# Exploring mutations in a minibinder for an MCM helicase subunit

The target is an MCM DNA helicase complex subunit from Perkinsus olseni.

Target sequence: MGGLFYAICCLLYSSVAISLGGGQIRRTLDGLYGRKWKVGHHEVDIIYEFFKDSNGDSMVTVGLVCDGVHTENREYPVRVFFDEDYEVLFEDRYDEFMQEIRAQCDFLEVTDGDFIQIHPEVFDMISVSVGGQRLPLQTASMETYMYSVAPY

Starting binder sequence: MEEKKYVIEFEHDGEEHVLTILVKDGHIAVFDTDDNLLAFLNENGEIASRDDDFDEDVLEEALEALVEKMQQ

Modelled complex:
């Protein structure tokens, strides 16, 4: 894969135009982002929903659906982090969240620090860490989110 | 910098593939016809994410086709 990817990057890089000021305007995160993938025979769906509470404070709901079984949806504050990133403020509730993931999604490799940092990406995506690796999440509809929750 | 969109069609091992590829700021995102993300490449040309059911060989052919289309 090496030489072809390098050639593609060189061609794409030569087409890049420099924007004014060289910086990007910080994107406000709002709405639902998700990614569904397989681990062996298992299905995993990760869902982040960003919203403003009644006081205008930035919040996120973080949940996983593992083989159709939804983890508890819990709301956490979100704050600005270095380099245009955001951070989920799990605080004292992080161990509980991680323990639930490990219990309900035991086939999924997770490491300390997963789910916390949010990287805004191009193409209206964000990235989060799962298993110590950067996982891009696409915008998703509320309808898709509601459908993936087990009815009972 | 402007996002570019390409529709790439090709055959691999007797299977026809139709992919939508977005390019912006040195990043590449590859989607299927249902808008599911199959692969995401960062600005360094590294695969940041690839769906387990999306063969790396298929991705390589898709990127070759992309380069040819971009050179037209």
């Amino acid at each position: 894969m090496g030489g072809l990817f390098y050639a593609i990057c060189c061609l794409l890089y030569s087409s890049v135009a420099i924007s004014l000021g060289g910086g990007q305007i910080r994107r406000t995160l709002d709405g639902l982002y998700g990614r569904k993938w397989k681990v062996g025979h298992h299905e995993v769906d990760i869902i982040y929903e960003f919203f403003k509470d009644s006081n205008g404070d930035s919040m996120v709901t973080v949940g996983l659906v593992c083989d159709g079984v939804h983890t508890e949806n819990r709301e956490y504050p979100v704050r600005v982090f270095f380099d245009e990133d955001y951070e989920v403020l799990f605080e004292d509730r992080y161990d509980e969240f991680m323990q639930e993931i490990r219990a309900q999604c035991d086939f999924l490799e997770v490491t300390d620090g997963d789910f916390i940092q949010i990287h805004p990406e191009v193409f209206d995506m964000i990235s989060v860490s799962v298993g110590g690796q950067r996982l891009p999440l696409q915008t998703a509809s509320m309808e898709t989110y509601m459908y993936s929750v087990a009815p009972y | 910098m402007e996002e570019k969109k390409y529709v790439i069609e090709f055959e691999h091992d007797g299977e026809e593939h139709v992919l939508t590829i977005l390019v912006k700021d040195g990043h590449i995102a590859v989607f299927d016809t249902d808008d599911n993300l199959l692969a995401f490449l960062n600005e360094n040309g590294e695969i940041a994410s690839r769906d387990d059911d999306f063969d790396e060989d298929v991705l390589e052919e898709a990127l070759e086709a992309l380069v040819e289309k971009m050179q037209q």

All structures here are predicted, and each mutation's effect on binding is computed from them rather than measured.

## D35N

What happens when D35N replaces an aspartate in a binder loop with its neutral counterpart, asparagine?

Prediction: The modelled interface improves greatly, and this variant becomes the reference, the design that subsequent mutations build on and are compared with.

N35 keeps the backbone hydrogen bond to target Q138 and adds packing against target M142 and M146. A neutral amide probably suits these methionines better than a charge does. Elsewhere, binder E3 reaches target V149, binder K4 meets target Y152, and binder K5 hydrogen-bonds to the backbone of target M146.

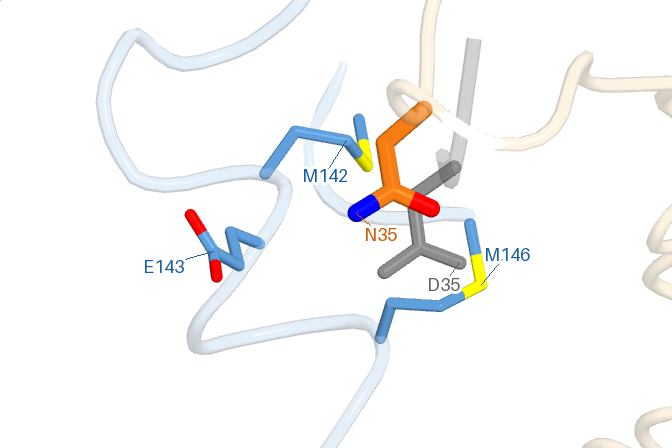
D35N beside target M142, E143 and M146, with the old side chain gray, the new one orange and target residues blue. The close-ups each come from a single predicted structure, whose polar contacts are dashed; the text counts only contacts that most of the models share.

## K4Y and H27Y

How does the binder fare with tyrosines in its first and third strands, K4Y and H27Y?

Prediction: The variant scores above the reference, and both mutations are carried forward.

The partners stay the same: target Y152 for position 4, and target V122 and F123 for position 27. Binder L63 loses touch with target L4. Tyrosine rings may fit the aromatic neighbours better, but neither mutation can be credited alone.

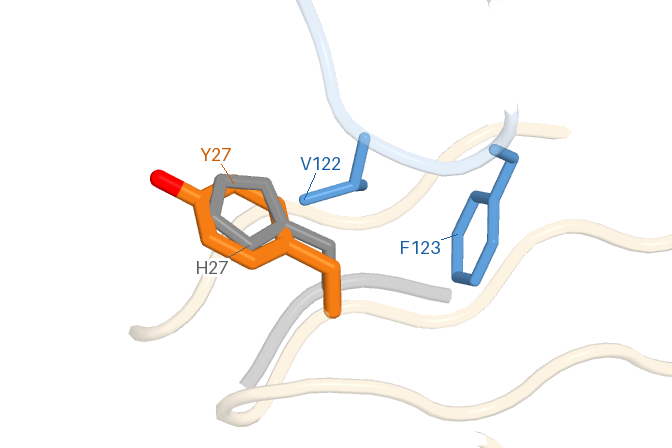
H27Y next to target V122 and F123.

## N36D and A48V

What follows from pairing N36D in a loop with A48V in the fifth strand?

Prediction: The pair is predicted to be advantageous and joins the reference.

Alanine only grazes target R134, whereas the larger valine rests against it, plausibly using the nonpolar part of the arginine. Position 36 brushes target Q138 either way. The valine offers the more visible explanation, though it is not tested separately.

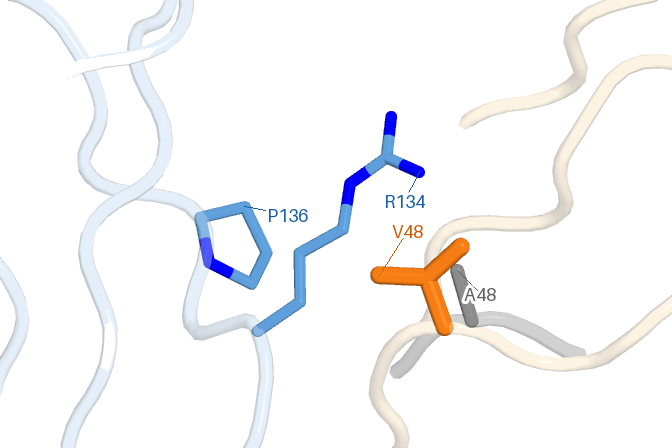
A48V with target R134 and P136.

## L22K and E43P

What do a lysine in the second strand, L22K, and a loop proline, E43P, do together?

Prediction: This variant is expected to be a weaker binder, so the reference stands.

L22 lies against target F123, Y145 and M146, a hydrophobic patch that probably suits a charged lysine poorly. K22 retains only F123, and binder E3 loses target Y145 and V149. Position 43 trades a marginal contact with target Y13 for one with C9, though proline could also affect the loop's shape.

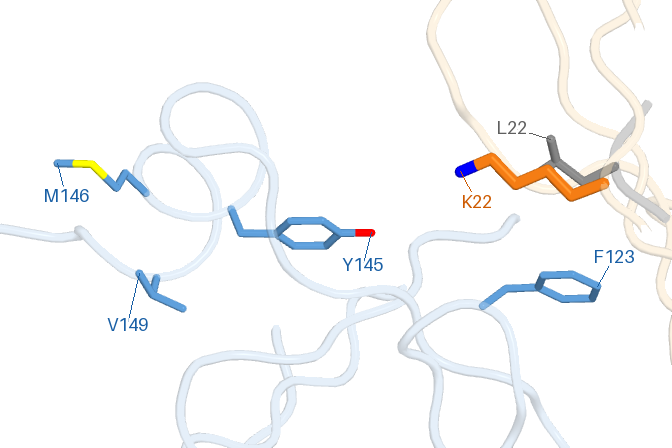
L22K among target F123, Y145, M146 and V149.

## K5E and L38V

What if K5E reverses a charge in the first strand while L38V shortens a side chain in the fourth?

Prediction: The modelled interface deteriorates sharply, and neither mutation is kept.

K5 hydrogen-bonds to the backbone of target M146 and V149, lies along V149, A150 and P151, and pairs its own backbone with that of target Y152. Glutamate holds none of these contacts, perhaps because its side chain cannot donate hydrogen bonds. The binder shifts, and its E3 loses target Y145 and V149. Position 38 has no consistent target contact in either form.

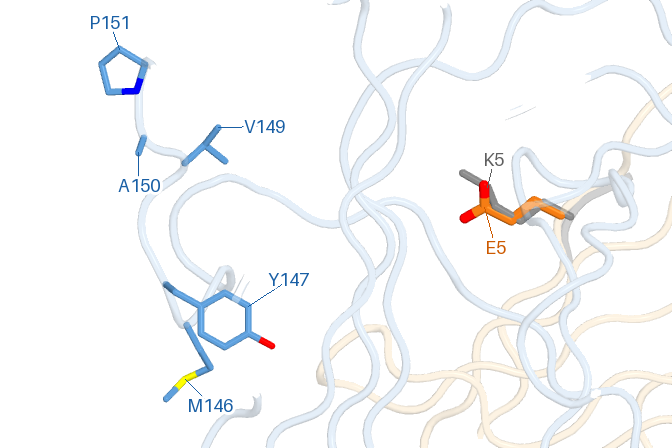
K5E alongside target M146, Y147, V149, A150 and P151.

## M1S and S49N

How do M1S at the binder's N-terminus and S49N in the fifth strand compare with the reference?

Prediction: Together they score above it and are adopted.

Like the serine before it, N49 hydrogen-bonds to target R35 and sits against P136. Binder S1 just reaches target S19, whereas the methionine has no lasting partner. These small differences do not explain the gain.

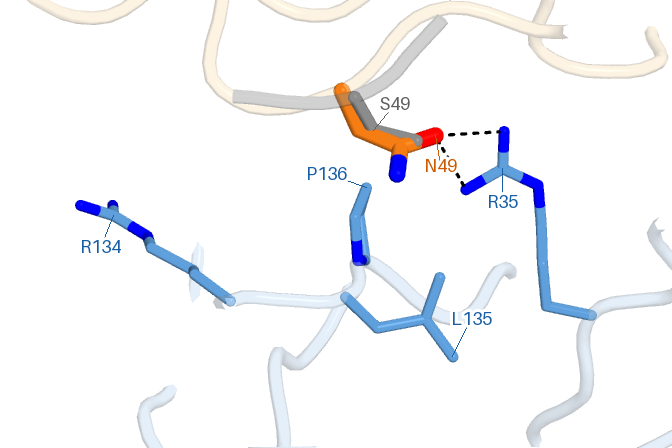
S49N near target R35, R134, L135 and P136.

## A29I

What is the effect of a larger hydrophobic side chain in the third strand, A29I?

Prediction: The mutation is predicted to be severely damaging and is dropped.

A29 places its methyl group against target F123. With isoleucine, the binder cannot be placed reliably on the target, so its new contacts are unknown. A likely reading is that there is no room here for a bulky, branched residue.

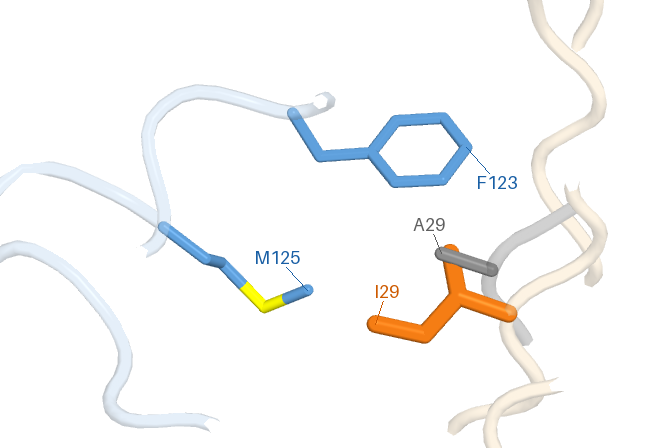
A29I with target F123 and M125.

## Y4R and E9T

What comes of two mutations in the first strand, Y4R and E9T?

Prediction: The variant scores about level with the reference, which stays in place.

Arginine leans on target Y152 just as tyrosine does, and position 9 has no regular target partner before or after. Lysine also makes the Y152 contact, suggesting that position 4 accepts various large side chains.

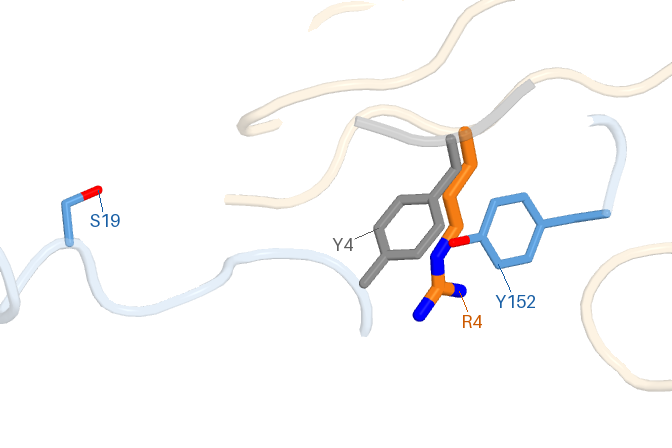
Y4R near target S19 and Y152.

## F31H and E46I

How does the interface respond to F31H in the third strand and E46I in a loop?

Prediction: The modelled interface deteriorates, and the pair is set aside.

F31 nestles against target M142 and M146, while the smaller, more polar histidine merely skims Q138. Position 46 stays out of the interface. The binder moves, gaining contacts with target L11, R35 and R134, but its E3 loses target Y145 and V149. Lost methionine packing is a plausible cost.

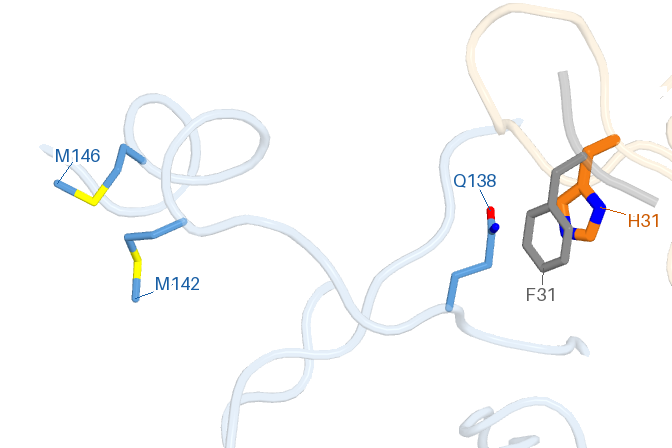
F31H beside target Q138, M142 and M146.

## F31L and L63F

What if the third strand and the helix exchange residue types, through F31L and L63F?

Prediction: The result scores below the reference and is not retained.

L31 still reaches target M142 and M146. In the binder's helix, position 63 leaves target F5 and I8 for L4 and A7. The binder repositions, with its L37 gaining target R35 and its L22 losing target Y145. Either the missing ring at 31 or the added bulk at 63 could be responsible.

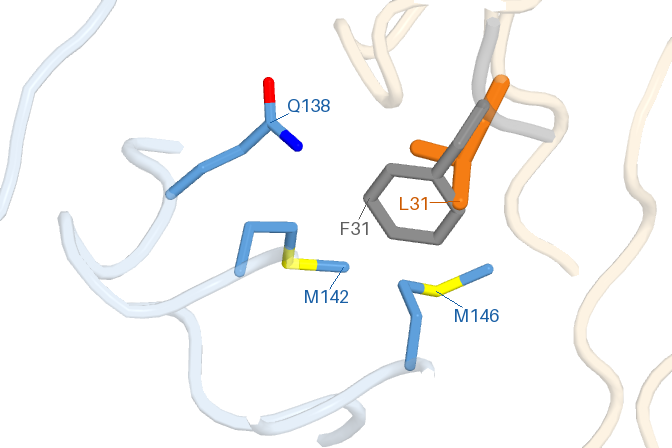
F31L with target Q138, M142 and M146.

## K24M

What does K24M do by removing a charge from the second strand while keeping a long side chain?

Prediction: The variant is expected to be a much weaker binder, and lysine stays.

K24 runs alongside target V122 and F123. Methionine might seem a natural partner for both, yet the modelling finds no dependable arrangement for the complex. The charge may matter, but the packing contacts do not show why.

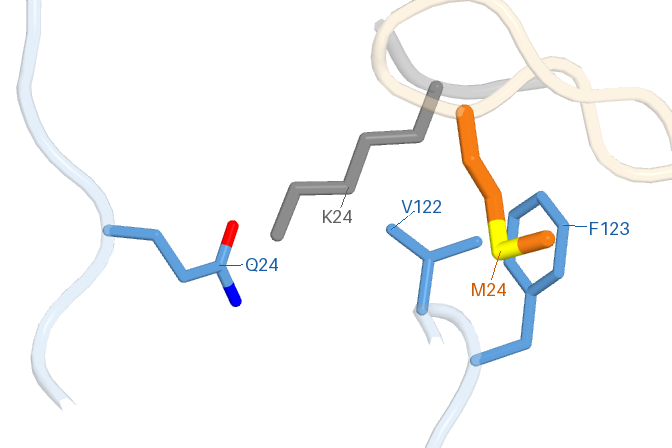
K24M overlaid on the reference's pose, with target Q24, V122 and F123.

## L22N and D53A

What happens with an amide in the second strand, L22N, and a trimmed loop residue, D53A?

Prediction: The combination is predicted to be damaging, leaving the reference unchanged.

N22 keeps target F123 but gives up Y145 and M146, as lysine does, again suggesting a preference for a hydrophobic residue. D53A also removes a salt bridge to target K38. As the binder shifts, its L63 gains target L4 and its E3 loses target Y145 and V149.

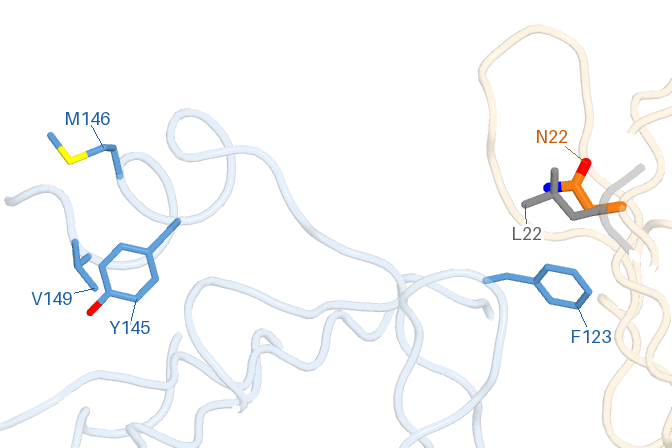
L22N among target F123, Y145, M146 and V149.

## F31I and E60H

How does F31I in the third strand fare alongside E60H in the helix?

Prediction: This variant scores below the reference and is discarded.

I31 holds target M146 but loses M142, while position 60 stays against target M1. Binder N35 picks up target E143, and binder L22 loses target Y145. Isoleucine may be too short to span both methionines, although E60H could contribute too.

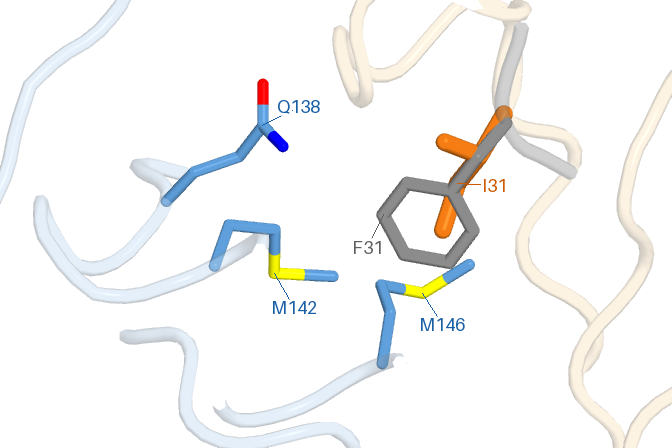
F31I next to target Q138, M142 and M146.

## V18I

Does an extra carbon in the second strand, V18I, change anything?

Prediction: The mutation is predicted to be tolerated, with essentially no change, and the reference keeps valine.

Neither side chain makes sustained contact with the target, which fits a neutral result for such a conservative swap.

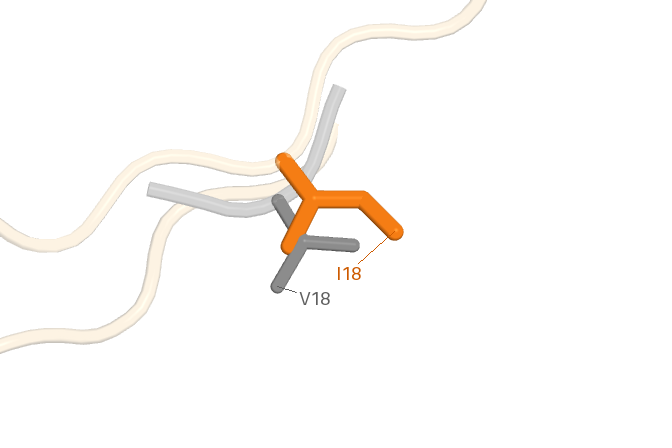
V18I, with no target residue near enough to draw.

## S1Y and F31W

What about two large aromatics, S1Y at the N-terminus and F31W in the third strand?

Prediction: The variant scores far below the reference, and neither mutation goes forward.

W31 retains target M142 and M146 and adds M125 and Q138. However, binder N35 loses target M146, and Y1 lacks the serine's faint contact with target S19. The larger ring may crowd its neighbours, but the contacts do not clearly account for so large a drop.

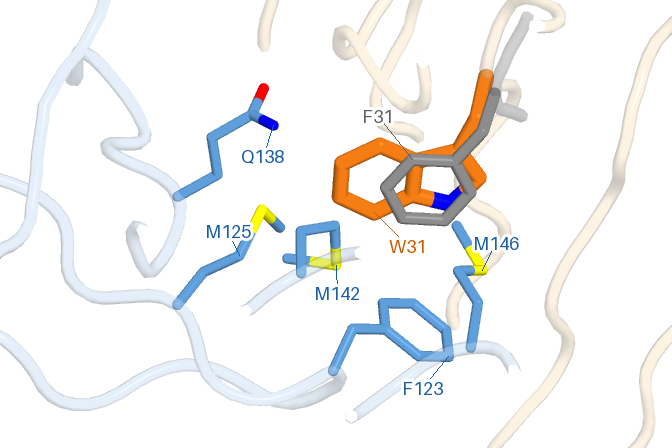
F31W amid target F123, M125, Q138, M142 and M146.

## K5E and N49D

What results from acids in the first and fifth strands, K5E and N49D?

Prediction: A much weaker binder is expected, so the reference holds.

D49 turns the hydrogen bond with target R35 into a salt bridge and stays against P136, while binder F31 gains target Q138. But E5 again lets go of the target's C-terminal tail, and binder E3 loses target Y145 and V149. Similar losses with different companion mutations point to K5E as the likely cause.

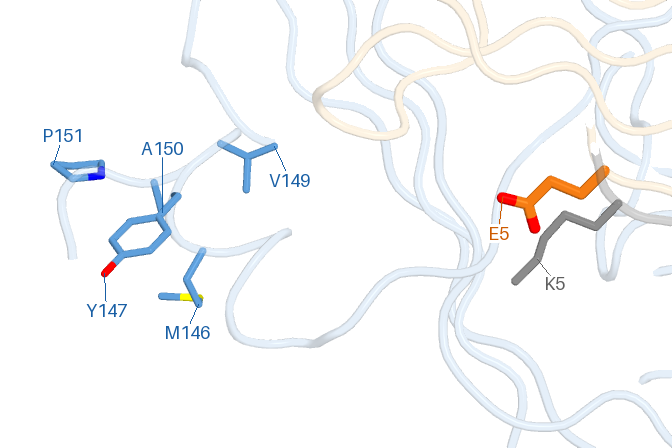
K5E near target M146, Y147, V149, A150 and P151.

## T20I and I28V

How do T20I in the second strand and I28V in the third affect the complex?

Prediction: The modelled interface is about as good as before, and the reference is retained.

Position 20 contacts target M146 as either threonine or isoleucine. I28 rests on target L12, whereas the shorter valine only brushes L11 and F123, and the binder settles a different way. Both mutations may be harmless, or their effects may cancel.

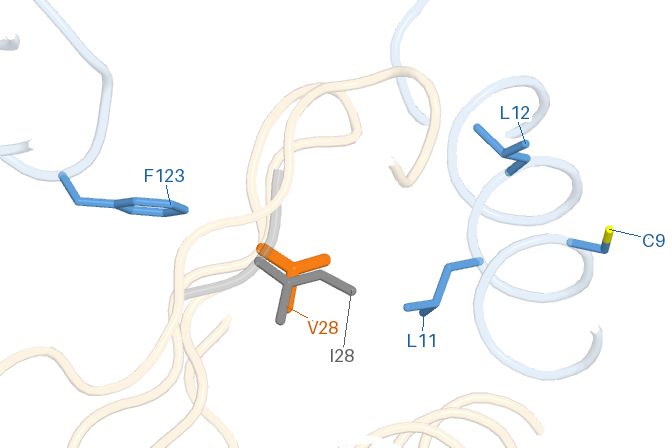
I28V with target C9, L11, L12 and F123.

## L37A and F40L

What happens with smaller hydrophobic residues in a loop and the fourth strand, L37A and F40L?

Prediction: The pair is predicted to be highly damaging and is rejected.

L37 covers target M125, P136 and Q138, with a backbone hydrogen bond to Q138. F40 spans target E121, V122, F123, M125 and P136. The variant yields no trustworthy binding geometry, probably because too much packing is removed, though the two mutations' shares cannot be separated.

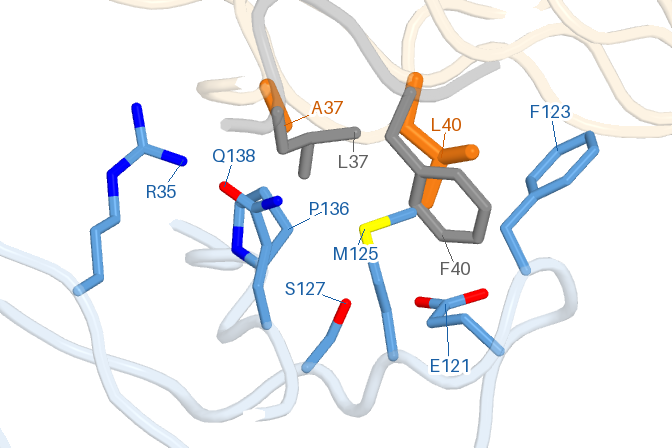
L37A and F40L with target residues including E121, F123, M125, P136 and Q138.

## What this target wants from a binder

The best design carries M1S, K4Y, H27Y, D35N, N36D, A48V and S49N. It scores far above the start, and its interface is predicted with confidence.

Final binder sequence: SEEYKYVIEFEHDGEEHVLTILVKDGYIAVFDTDNDLLAFLNENGEIVNRDDDFDEDVLEEALEALVEKMQQ

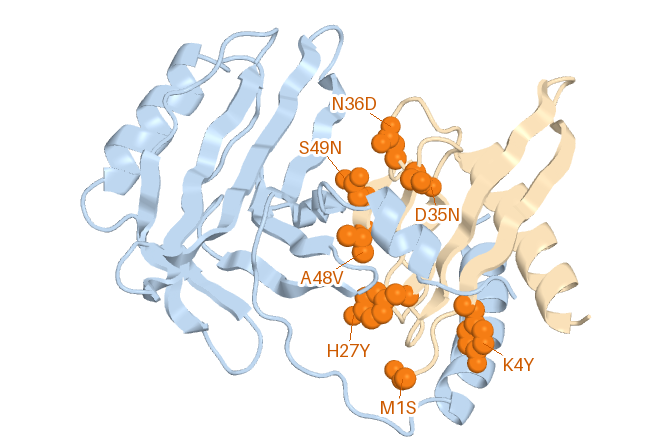
The final complex, with the target pale blue, the binder pale orange and side chains that differ from the start as orange spheres.

The predictions favor close packing around target F123 and the nearby V122, M125 and P136. The binder supplies it with hydrophobic L22, L37 and F40, aromatic Y27, a small alanine at 29 and a lysine at 24. Beside target M142 and M146, they favor neutral asparagine over aspartate at binder position 35, the one gain traced to a single mutation. Phenylalanine appears preferred at 31, although every replacement comes with a second mutation.

Polar contacts complete the modelled interface. Binder K5 donates hydrogen bonds to the backbone near the target's C-terminus, binder N49 hydrogen-bonds to target R35, and the binder's acidic D53 pairs with target K38. Meanwhile, nonpolar L59, L63, V67 and M70 on the binder's helix cover target F5, I8 and L12.

The predictions argue most directly against isoleucine at binder position 29 and methionine at 24. Paired mutations also warn against glutamate at 5, polar residues at 22, and shrinking 37 and 40 together. Positions 4, 9, 18, 20 and 28 look more forgiving, at least for the substitutions tried.